# Designing a minibinder for the ADF-H domain-containing protein of Paramoeba aestuarina

Target sequence: MAETVVCRMEGKAADHFEKVTNAEPGAALIFKCSRKDAKIIVDDYFDSISPGDLAEELAGDNRLVIYRCGWKLPDQSNRAAPANLLVWFNPVESSDISIKRTYYPTMMDLLQKYPMLFKREYQINNVADFSEDWLKKQNYLLHFDSDLK

Starting binder sequence: HHEEVELDPDDEELFQDPEFIAPALEFYLRRLRENPDFPFESGGSLSSIVANQLFRFRKRNPEQFREILESLQ

Co-folded model of the target and the binder:
Amino acid sequence: MAETVVCRMEGKAADHFEKVTNAEPGAALIFKCSRKDAKIIVDDYFDSISPGDLAEELAGDNRLVIYRCGWKLPDQSNRAAPANLLVWFNPVESSDISIKRTYYPTMMDLLQKYPMLFKREYQINNVADFSEDWLKKQNYLLHFDSDLK
Amino acid sequence: HHEEVELDPDDEELFQDPEFIAPALEFYLRRLRENPDFPFESGGSLSSIVANQLFRFRKRNPEQFREILESLQ
């Protein structure tokens, strides 16, 4: 029963993590959790990718994604601040308990280590649900104002 | 009152493990502190999924849940 594994970022993964969290809107970092090595591995990086194209890249496999976008401010400023989303693509057809015992604790560890870095975290079981419309419904935008930091 | 709809059996197995409940509860409490208005009832977010599973564990194991919660103070 000691099957729970927390994967950690080191080296290349930590470098790409820093890069995406400071990137322009639309940047995406795709991580794969290696249960065997207890490591987060860089699978791919996009300087700019639409939500739909990203979803097509991920069909059929489990991945963690950091997606950089804007979050519309709740006041009357009509401005958007940078936001980093942490998304676990957990397709139904490729999920099992071993994967969940790796990805759940890894996501929770990342969110606890970087509590102010991620605007929100998500688990998506159908990759087609990750879309521009889905982002807009949750007050995310594909841009942000550089002076809002 | 939230309803327990179509839960993944693998999630159910994971969230029956008390060793996983403690870190999950700590995670939930931190998320709640960071955003008190967080809509934990909304689907699709990891925090909502974890919250629902914690509520299910509490309903079924109230004494053990209380002990775990007390251990996190």

All structures and changes in binding described here come from computer predictions, not lab measurements.

## The third helix and its neighbors

The first candidate changes the binder's Glu26 to Asn and Gly44 to Leu. It ranks about level with its parent, the starting design. Position 26, in helix 2, only grazes the target's Gln112 either way. In the loop before helix 3, Leu44 keeps the backbone hydrogen bond to the target's Gln123 and reaches its Trp134. That gain may be offset nearby, where the binder's Leu46 loses the target's Trp88 and Ser47 loses a backbone hydrogen bond to its Glu121. The parent stays.

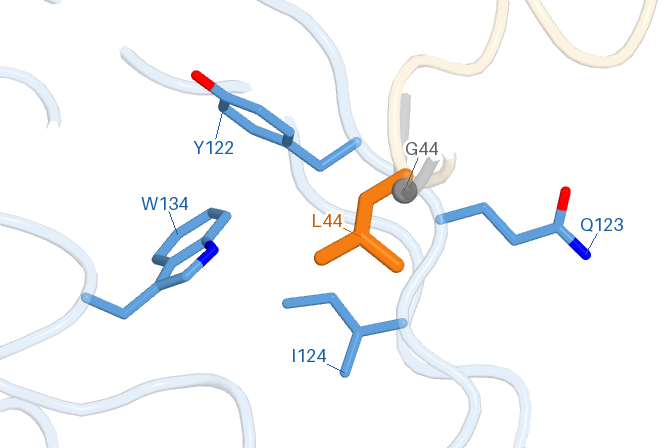
Gly44 to Leu near the target's Gln123 and Trp134, with the old side chain gray, the new one orange and target residues blue. Dashes in these pictures mark polar contacts in a single prediction; some don't hold up in repeat predictions, and the text doesn't count them.

Next, Glu13 to Lys in helix 1 is paired with Ile49 to Tyr in helix 3. This candidate ranks far lower. In the parent, Glu13 rests against the target's Ile97 and Ile49 against its Gln123, but the mutant cannot be placed reliably. Lysine may be unwelcome near the target's Lys100 and Arg101, or tyrosine may be too bulky; the pair cannot tell us which.

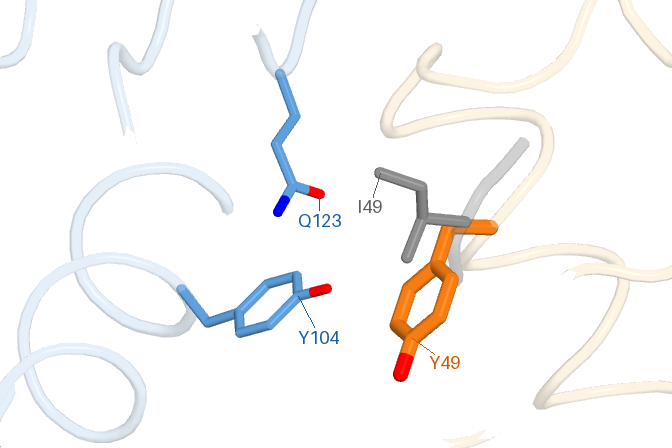
Ile49 to Tyr, with the target's Tyr104 and Gln123.

Glu6 to Lys comes with Leu46 to Phe, and predicted binding is far stronger. Position 6, in the opening loop, has no consistent target contact before or after. In helix 3, Leu46 sits among the target's Trp88, Tyr104, Met107 and Glu121. Phenylalanine keeps these, extends to Met108, Leu111, Tyr122 and Gln123, and makes a backbone hydrogen bond with Glu121, while neighboring Ser47 gives one up. The ring plausibly fills this largely hydrophobic pocket better, though the pair alone cannot assign credit. Both mutations enter the new parent.

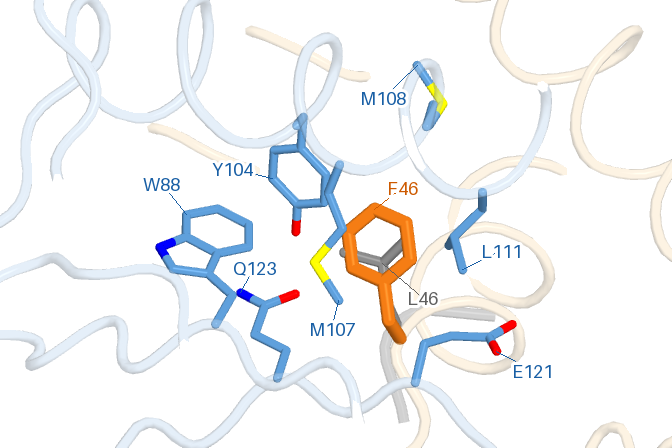
Leu46 to Phe among the target's Trp88, Tyr104, Met107, Met108 and Leu111.

Changing Glu41 to Arg, in the loop between helices 2 and 3, gives a candidate that ranks higher. Glu41 has no regular partner, whereas Arg41 hydrogen bonds to the target's Arg120 through the binder's backbone. Since the new side chain does not make that bond, its effect may be indirect, perhaps through the shape of the loop. Arg41 is carried forward.

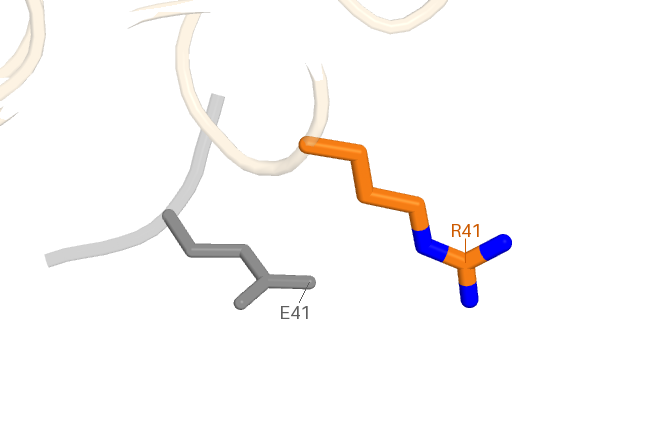
Glu41 to Arg, with the old binder overlaid on the new pose and no target residue near enough to draw.

With the binder's Phe46 changed to Trp, predicted binding is far weaker. The phenylalanine's broad contact, from the target's Trp88 across to Leu111, gives way to an uncertain placement. Tryptophan is also aromatic, but its double ring may be more than the pocket can hold.

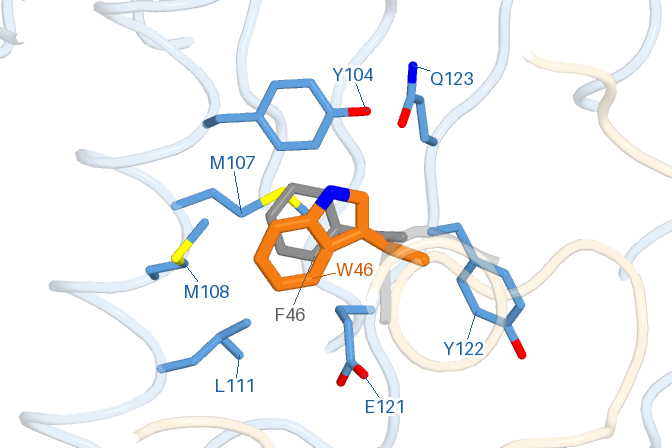
Phe46 to Trp beside the target's Tyr104, Met107, Met108 and Leu111.

Taking Phe46 back to Leu ranks far worse. The binder has no dependable pose, although the contacts do not explain why leucine allowed one in the starting design. Because Lys6 and Arg41 are still present, this reversal isolates the value of phenylalanine, probably its longer reach toward the target's Met108 and Leu111.

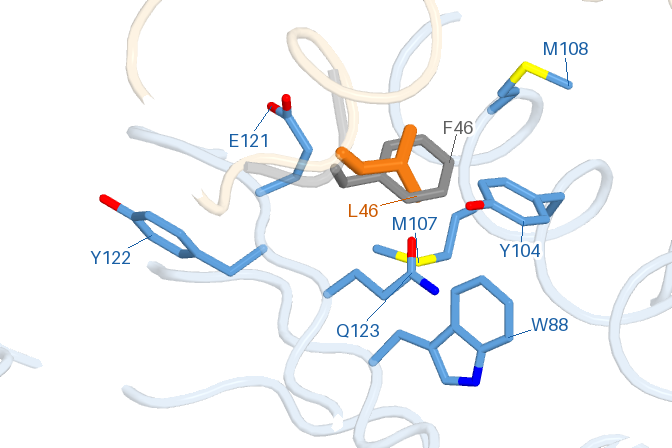
Phe46 to Leu, with the target's Trp88, Tyr104, Met107 and Met108.

## The first helix and the flanking contacts

Two helix 1 mutations, Asp11 to Met and Glu13 to Phe, together rank far lower. The parent's Asp11 forms a salt bridge with the target's Lys100 and a hydrogen bond with its Tyr104. Methionine lies against Tyr104 and Trp88 but makes neither bond, and the binder's Asp8 also loses its salt bridge to Lys100. Phe13 simply inherits the contact with the target's Ile97. The lost polar bonds are a likely cause, though both mutations remain suspects.

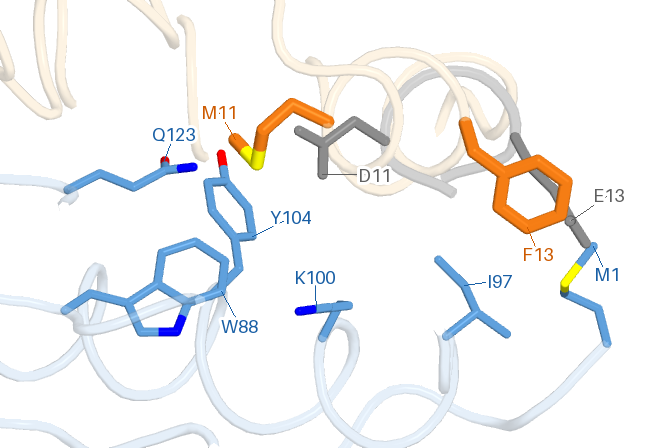
Asp11 to Met and Glu13 to Phe, with the target's Trp88, Ile97, Lys100 and Tyr104.

One turn along, Leu14 to Glu makes predicted binding far weaker. Leucine nestles against the target's Lys100, Arg101 and Tyr104, while the glutamate version finds no convincing position. An acid might seem a good match for lysine and arginine, but their long stems are hydrocarbon. Together with the tyrosine ring, they probably offer a surface better suited to a nonpolar residue.

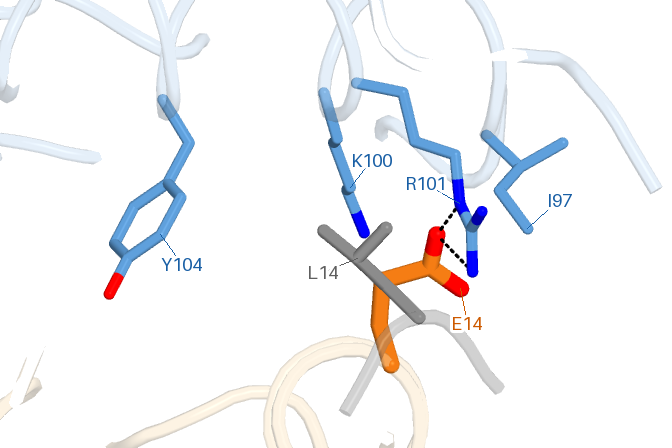
Leu14 to Glu near the target's Ile97, Lys100, Arg101 and Tyr104.

The candidate combining Asp17 to Pro with Ile49 to Val ranks far worse. Asp17, in the loop after helix 1, forms a salt bridge with the target's Arg101; proline cannot, and merely brushes its Thr4. Val49 keeps the target's Gln123 and adds Tyr104. The binder shifts as a whole, and its Asp8 and Asp10 let go of the target's Lys100. A missing salt bridge and a stiffer loop could explain this, but valine may contribute.

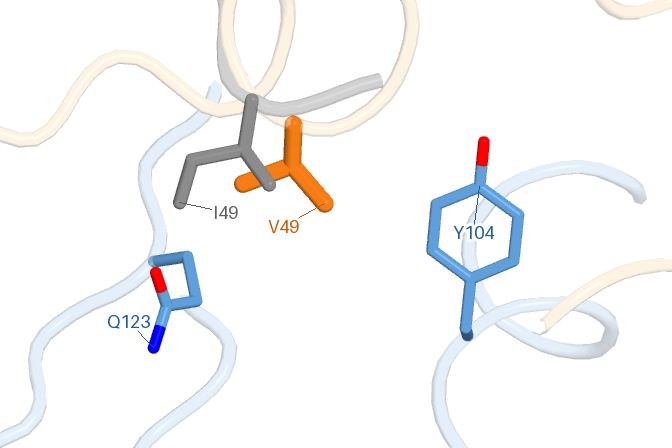
Ile49 to Val, with the target's Tyr104 and Gln123.

In helix 2, Phe27 to His ranks far below the parent. Phenylalanine covers the target's Met108, Leu111 and Gln112, whereas histidine leaves the binder's position in doubt. Its ring is smaller and more polar, presumably a poor match for methionine and leucine.

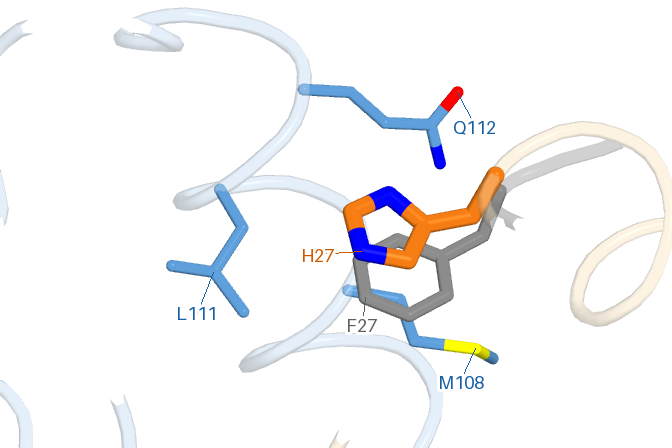
Phe27 to His, with the variant overlaid on the parent's pose beside the target's Met108, Leu111 and Gln112.

When Asp11 becomes Glu and Ser42 becomes Val, predicted binding is far weaker. Glu11 keeps the charge and the hydrogen bond to the target's Tyr104, yet loses the salt bridge to Lys100, suggesting that length matters too. Val42 drops serine's faint contact with the target's Lys119 and Arg120. Around it, the binder's Arg41 and Gly43 lose backbone hydrogen bonds to Arg120, and Ser45 loses its bond to the target's Glu121. Either disruption could be responsible.

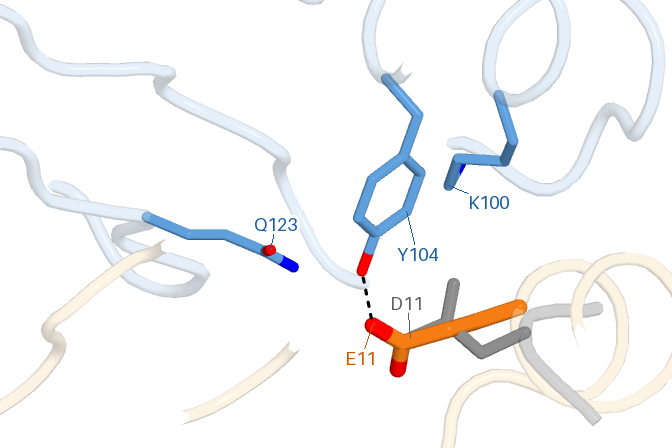
Asp11 to Glu near the target's Lys100, Tyr104 and Gln123.

## The pocket and the target's helical face

Back in helix 3, Phe46 to Val ranks far lower, and the complex cannot be modelled with confidence. Valine is hydrophobic but short, so it probably leaves empty much of the space that phenylalanine fills between the target's Trp88, Tyr104 and Met107.

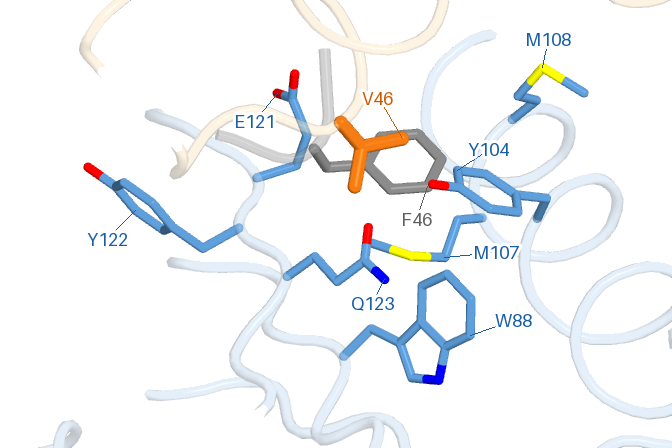
Phe46 to Val among the target's Trp88, Tyr104, Met107 and Met108.

Replacing the binder's Leu14 with Tyr also ranks far worse. Tyrosine still meets the target's Arg101 and Tyr104, but no longer Lys100. The pose moves, costing the binder's Asp8 its salt bridge to Lys100 and Asp10 its contacts with Ile97 and Lys100. Taken with the glutamate result, this suggests that position 14 needs a side chain both nonpolar and modest in size.

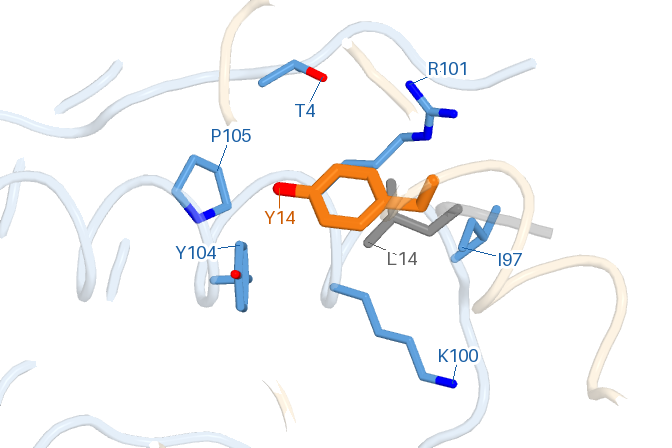
Leu14 to Tyr, with the target's Ile97, Lys100, Arg101 and Tyr104.

Predicted binding is far weaker for Phe20 to Ala, early in helix 2. The ring spans the target's Tyr104, Pro105 and Met108, while alanine hardly reaches Tyr104. The binder's Asp11 loses its hold on that tyrosine as well, and new contacts farther along the chain do not compensate. Phe20 appears both to cover hydrophobic surface and to help keep helix 1 in place.

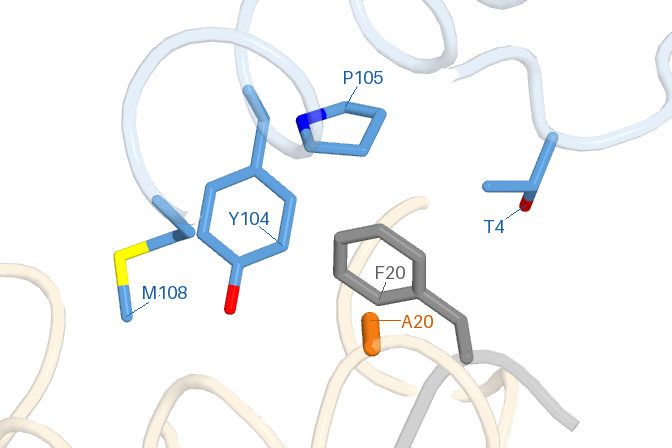
Phe20 to Ala beside the target's Tyr104, Pro105 and Met108.

A candidate with Phe46 changed to Asn falls far down the ranking and has no trustworthy pose. A small polar amide replaces the ring against the target's Trp88, Met107 and Leu111. With larger, smaller and polar replacements all faring poorly, the pocket seems selective for both shape and hydrophobicity.

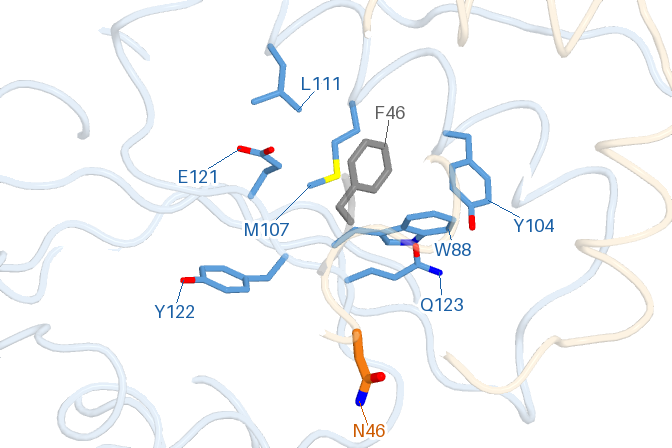
Phe46 to Asn, with the variant overlaid on the parent's pose near the target's Trp88, Tyr104, Met107 and Leu111.

Phe27 to Leu ranks far lower than the parent. Leucine holds on to the target's Met108 and picks up Glu121, but loses Leu111 and Gln112. The binder's Glu26 and Arg30 gain hydrogen bonds nearby, while Arg41 and Gly43 lose theirs to the target's Arg120. As histidine also fares badly, this site seems to need a ring that is broad and nonpolar.

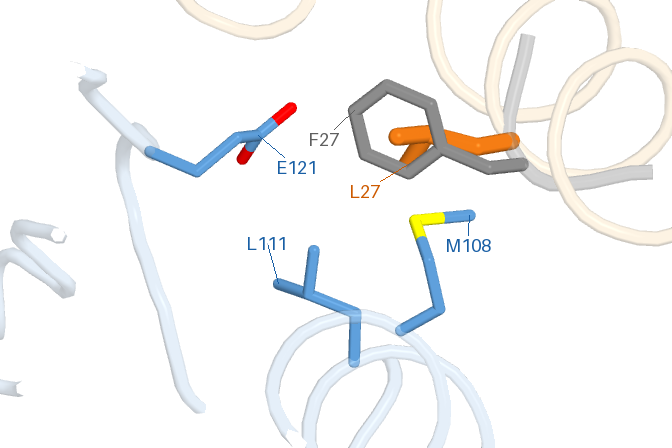
Phe27 to Leu, with the old binder overlaid on the new pose beside the target's Met108, Leu111 and Glu121.

## The binder's N-terminal region

Changing Asp8 to Ser and Asp10 to Ala makes predicted binding stronger. In the opening loop, Ser8 trades the salt bridge with the target's Lys100 for contact with Val92 and a hydrogen bond to the backbone of Ser94. In helix 1, Ala10 keeps the target's Ile97 and Lys100 and exchanges Asp96 for Ser95.

Elsewhere, the binder's Val5 now meets the target's Gln123, the backbone of Lys6 bonds to Asn125, and Asp11 adds a hydrogen bond to Asn90. Small, neutral side chains may let this segment settle closer, with less repulsion from the target's Asp96. Neither mutation is tested alone, and both join the parent.

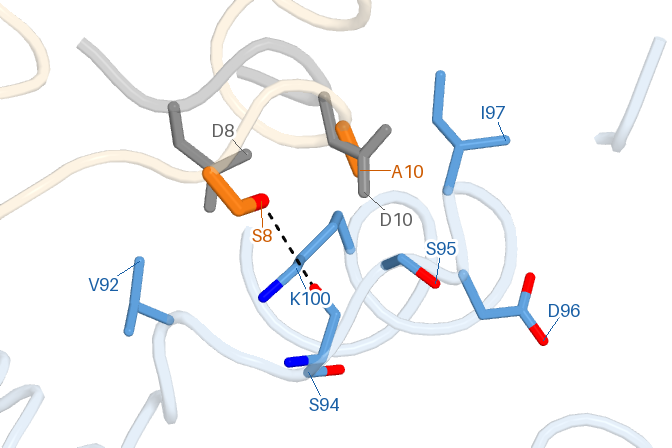
Asp8 to Ser and Asp10 to Ala, with the target's Val92, Ser94, Ser95, Asp96, Ile97 and Lys100.

Leu7 to Tyr in the opening loop, combined with Phe15 to Leu in helix 1, ranks far worse. Tyr7 loses leucine's glancing contact with the target's Tyr104 and Gln123, while Leu15 still touches Tyr104. The binder's Val50 slips off that tyrosine, and Gly43 loses its bond to the target's Arg120. These modest changes do not fully explain so large a drop.

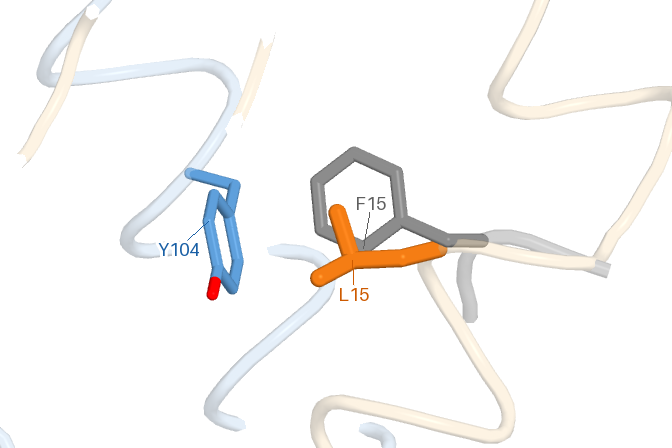
Phe15 to Leu beside the target's Tyr104.

With Asp11 to Trp and Gly43 to Glu, predicted binding is far weaker. Trp11 leans on the target's Trp88 and Tyr104 but gives up the salt bridge to Lys100 and the hydrogen bonds to Asn90 and Tyr104. Glu43 loses the loop's glycine backbone bond to the target's Arg120 and only skims Tyr122 and Trp134. Contacts made by the binder's Val5, Lys6 and Ser8 disappear too. Either mutation could account for the drop, and neither is kept.

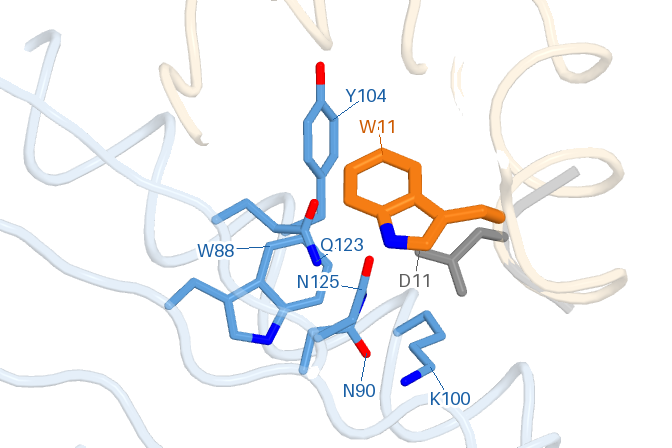
Asp11 to Trp among the target's Trp88, Asn90, Lys100 and Tyr104.

## What this target wants

The best design carries Glu6 to Lys, Asp8 to Ser, Asp10 to Ala, Glu41 to Arg and Leu46 to Phe. It ranks far higher than the starting binder, and its interface is predicted with confidence.

Final binder sequence: HHEEVKLSPADEELFQDPEFIAPALEFYLRRLRENPDFPFRSGGSFSSIVANQLFRFRKRNPEQFREILESLQ

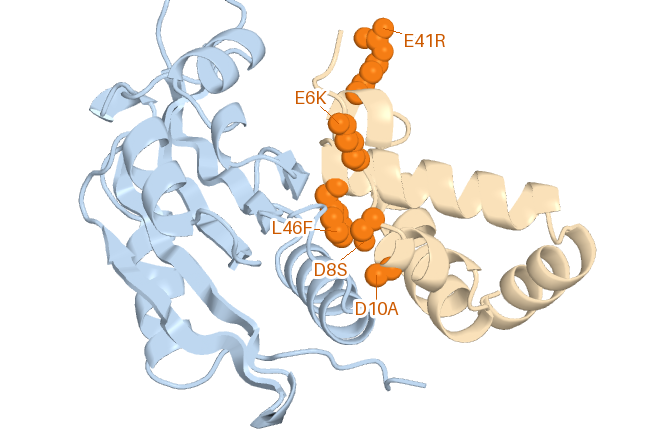
The final complex, with the target pale blue, the binder pale orange and side chains that differ from the start as orange spheres.

Above all, the predictions favor well-fitted hydrophobic side chains. Binder position 46 needs phenylalanine in the pocket lined by the target's Trp88, Tyr104, Met107, Met108 and Leu111; tryptophan, leucine, valine and asparagine all rank far lower. Phenylalanines at 20 and 27 cover the target's helix from Tyr104 to Gln112, and leucine at 14 fits against its Lys100, Arg101 and Tyr104.

Around that core, the models favor small, neutral residues at binder positions 8 and 10, taken as a pair, and arginine over glutamate at 41. The binder's Asp11 and Asp17 look worth keeping for their salt bridges to the target's Lys100 and Arg101, as does the 41 to 45 backbone that bonds to its Arg120 and Glu121. The evidence against changing those aspartates or positions 42 and 43 comes only from paired mutations.

The changes to avoid, by these predictions, are shrinking the phenylalanines at 20, 27 and 46, adding bulk at 14 or 46, and putting polar side chains at 14, 27 or 46.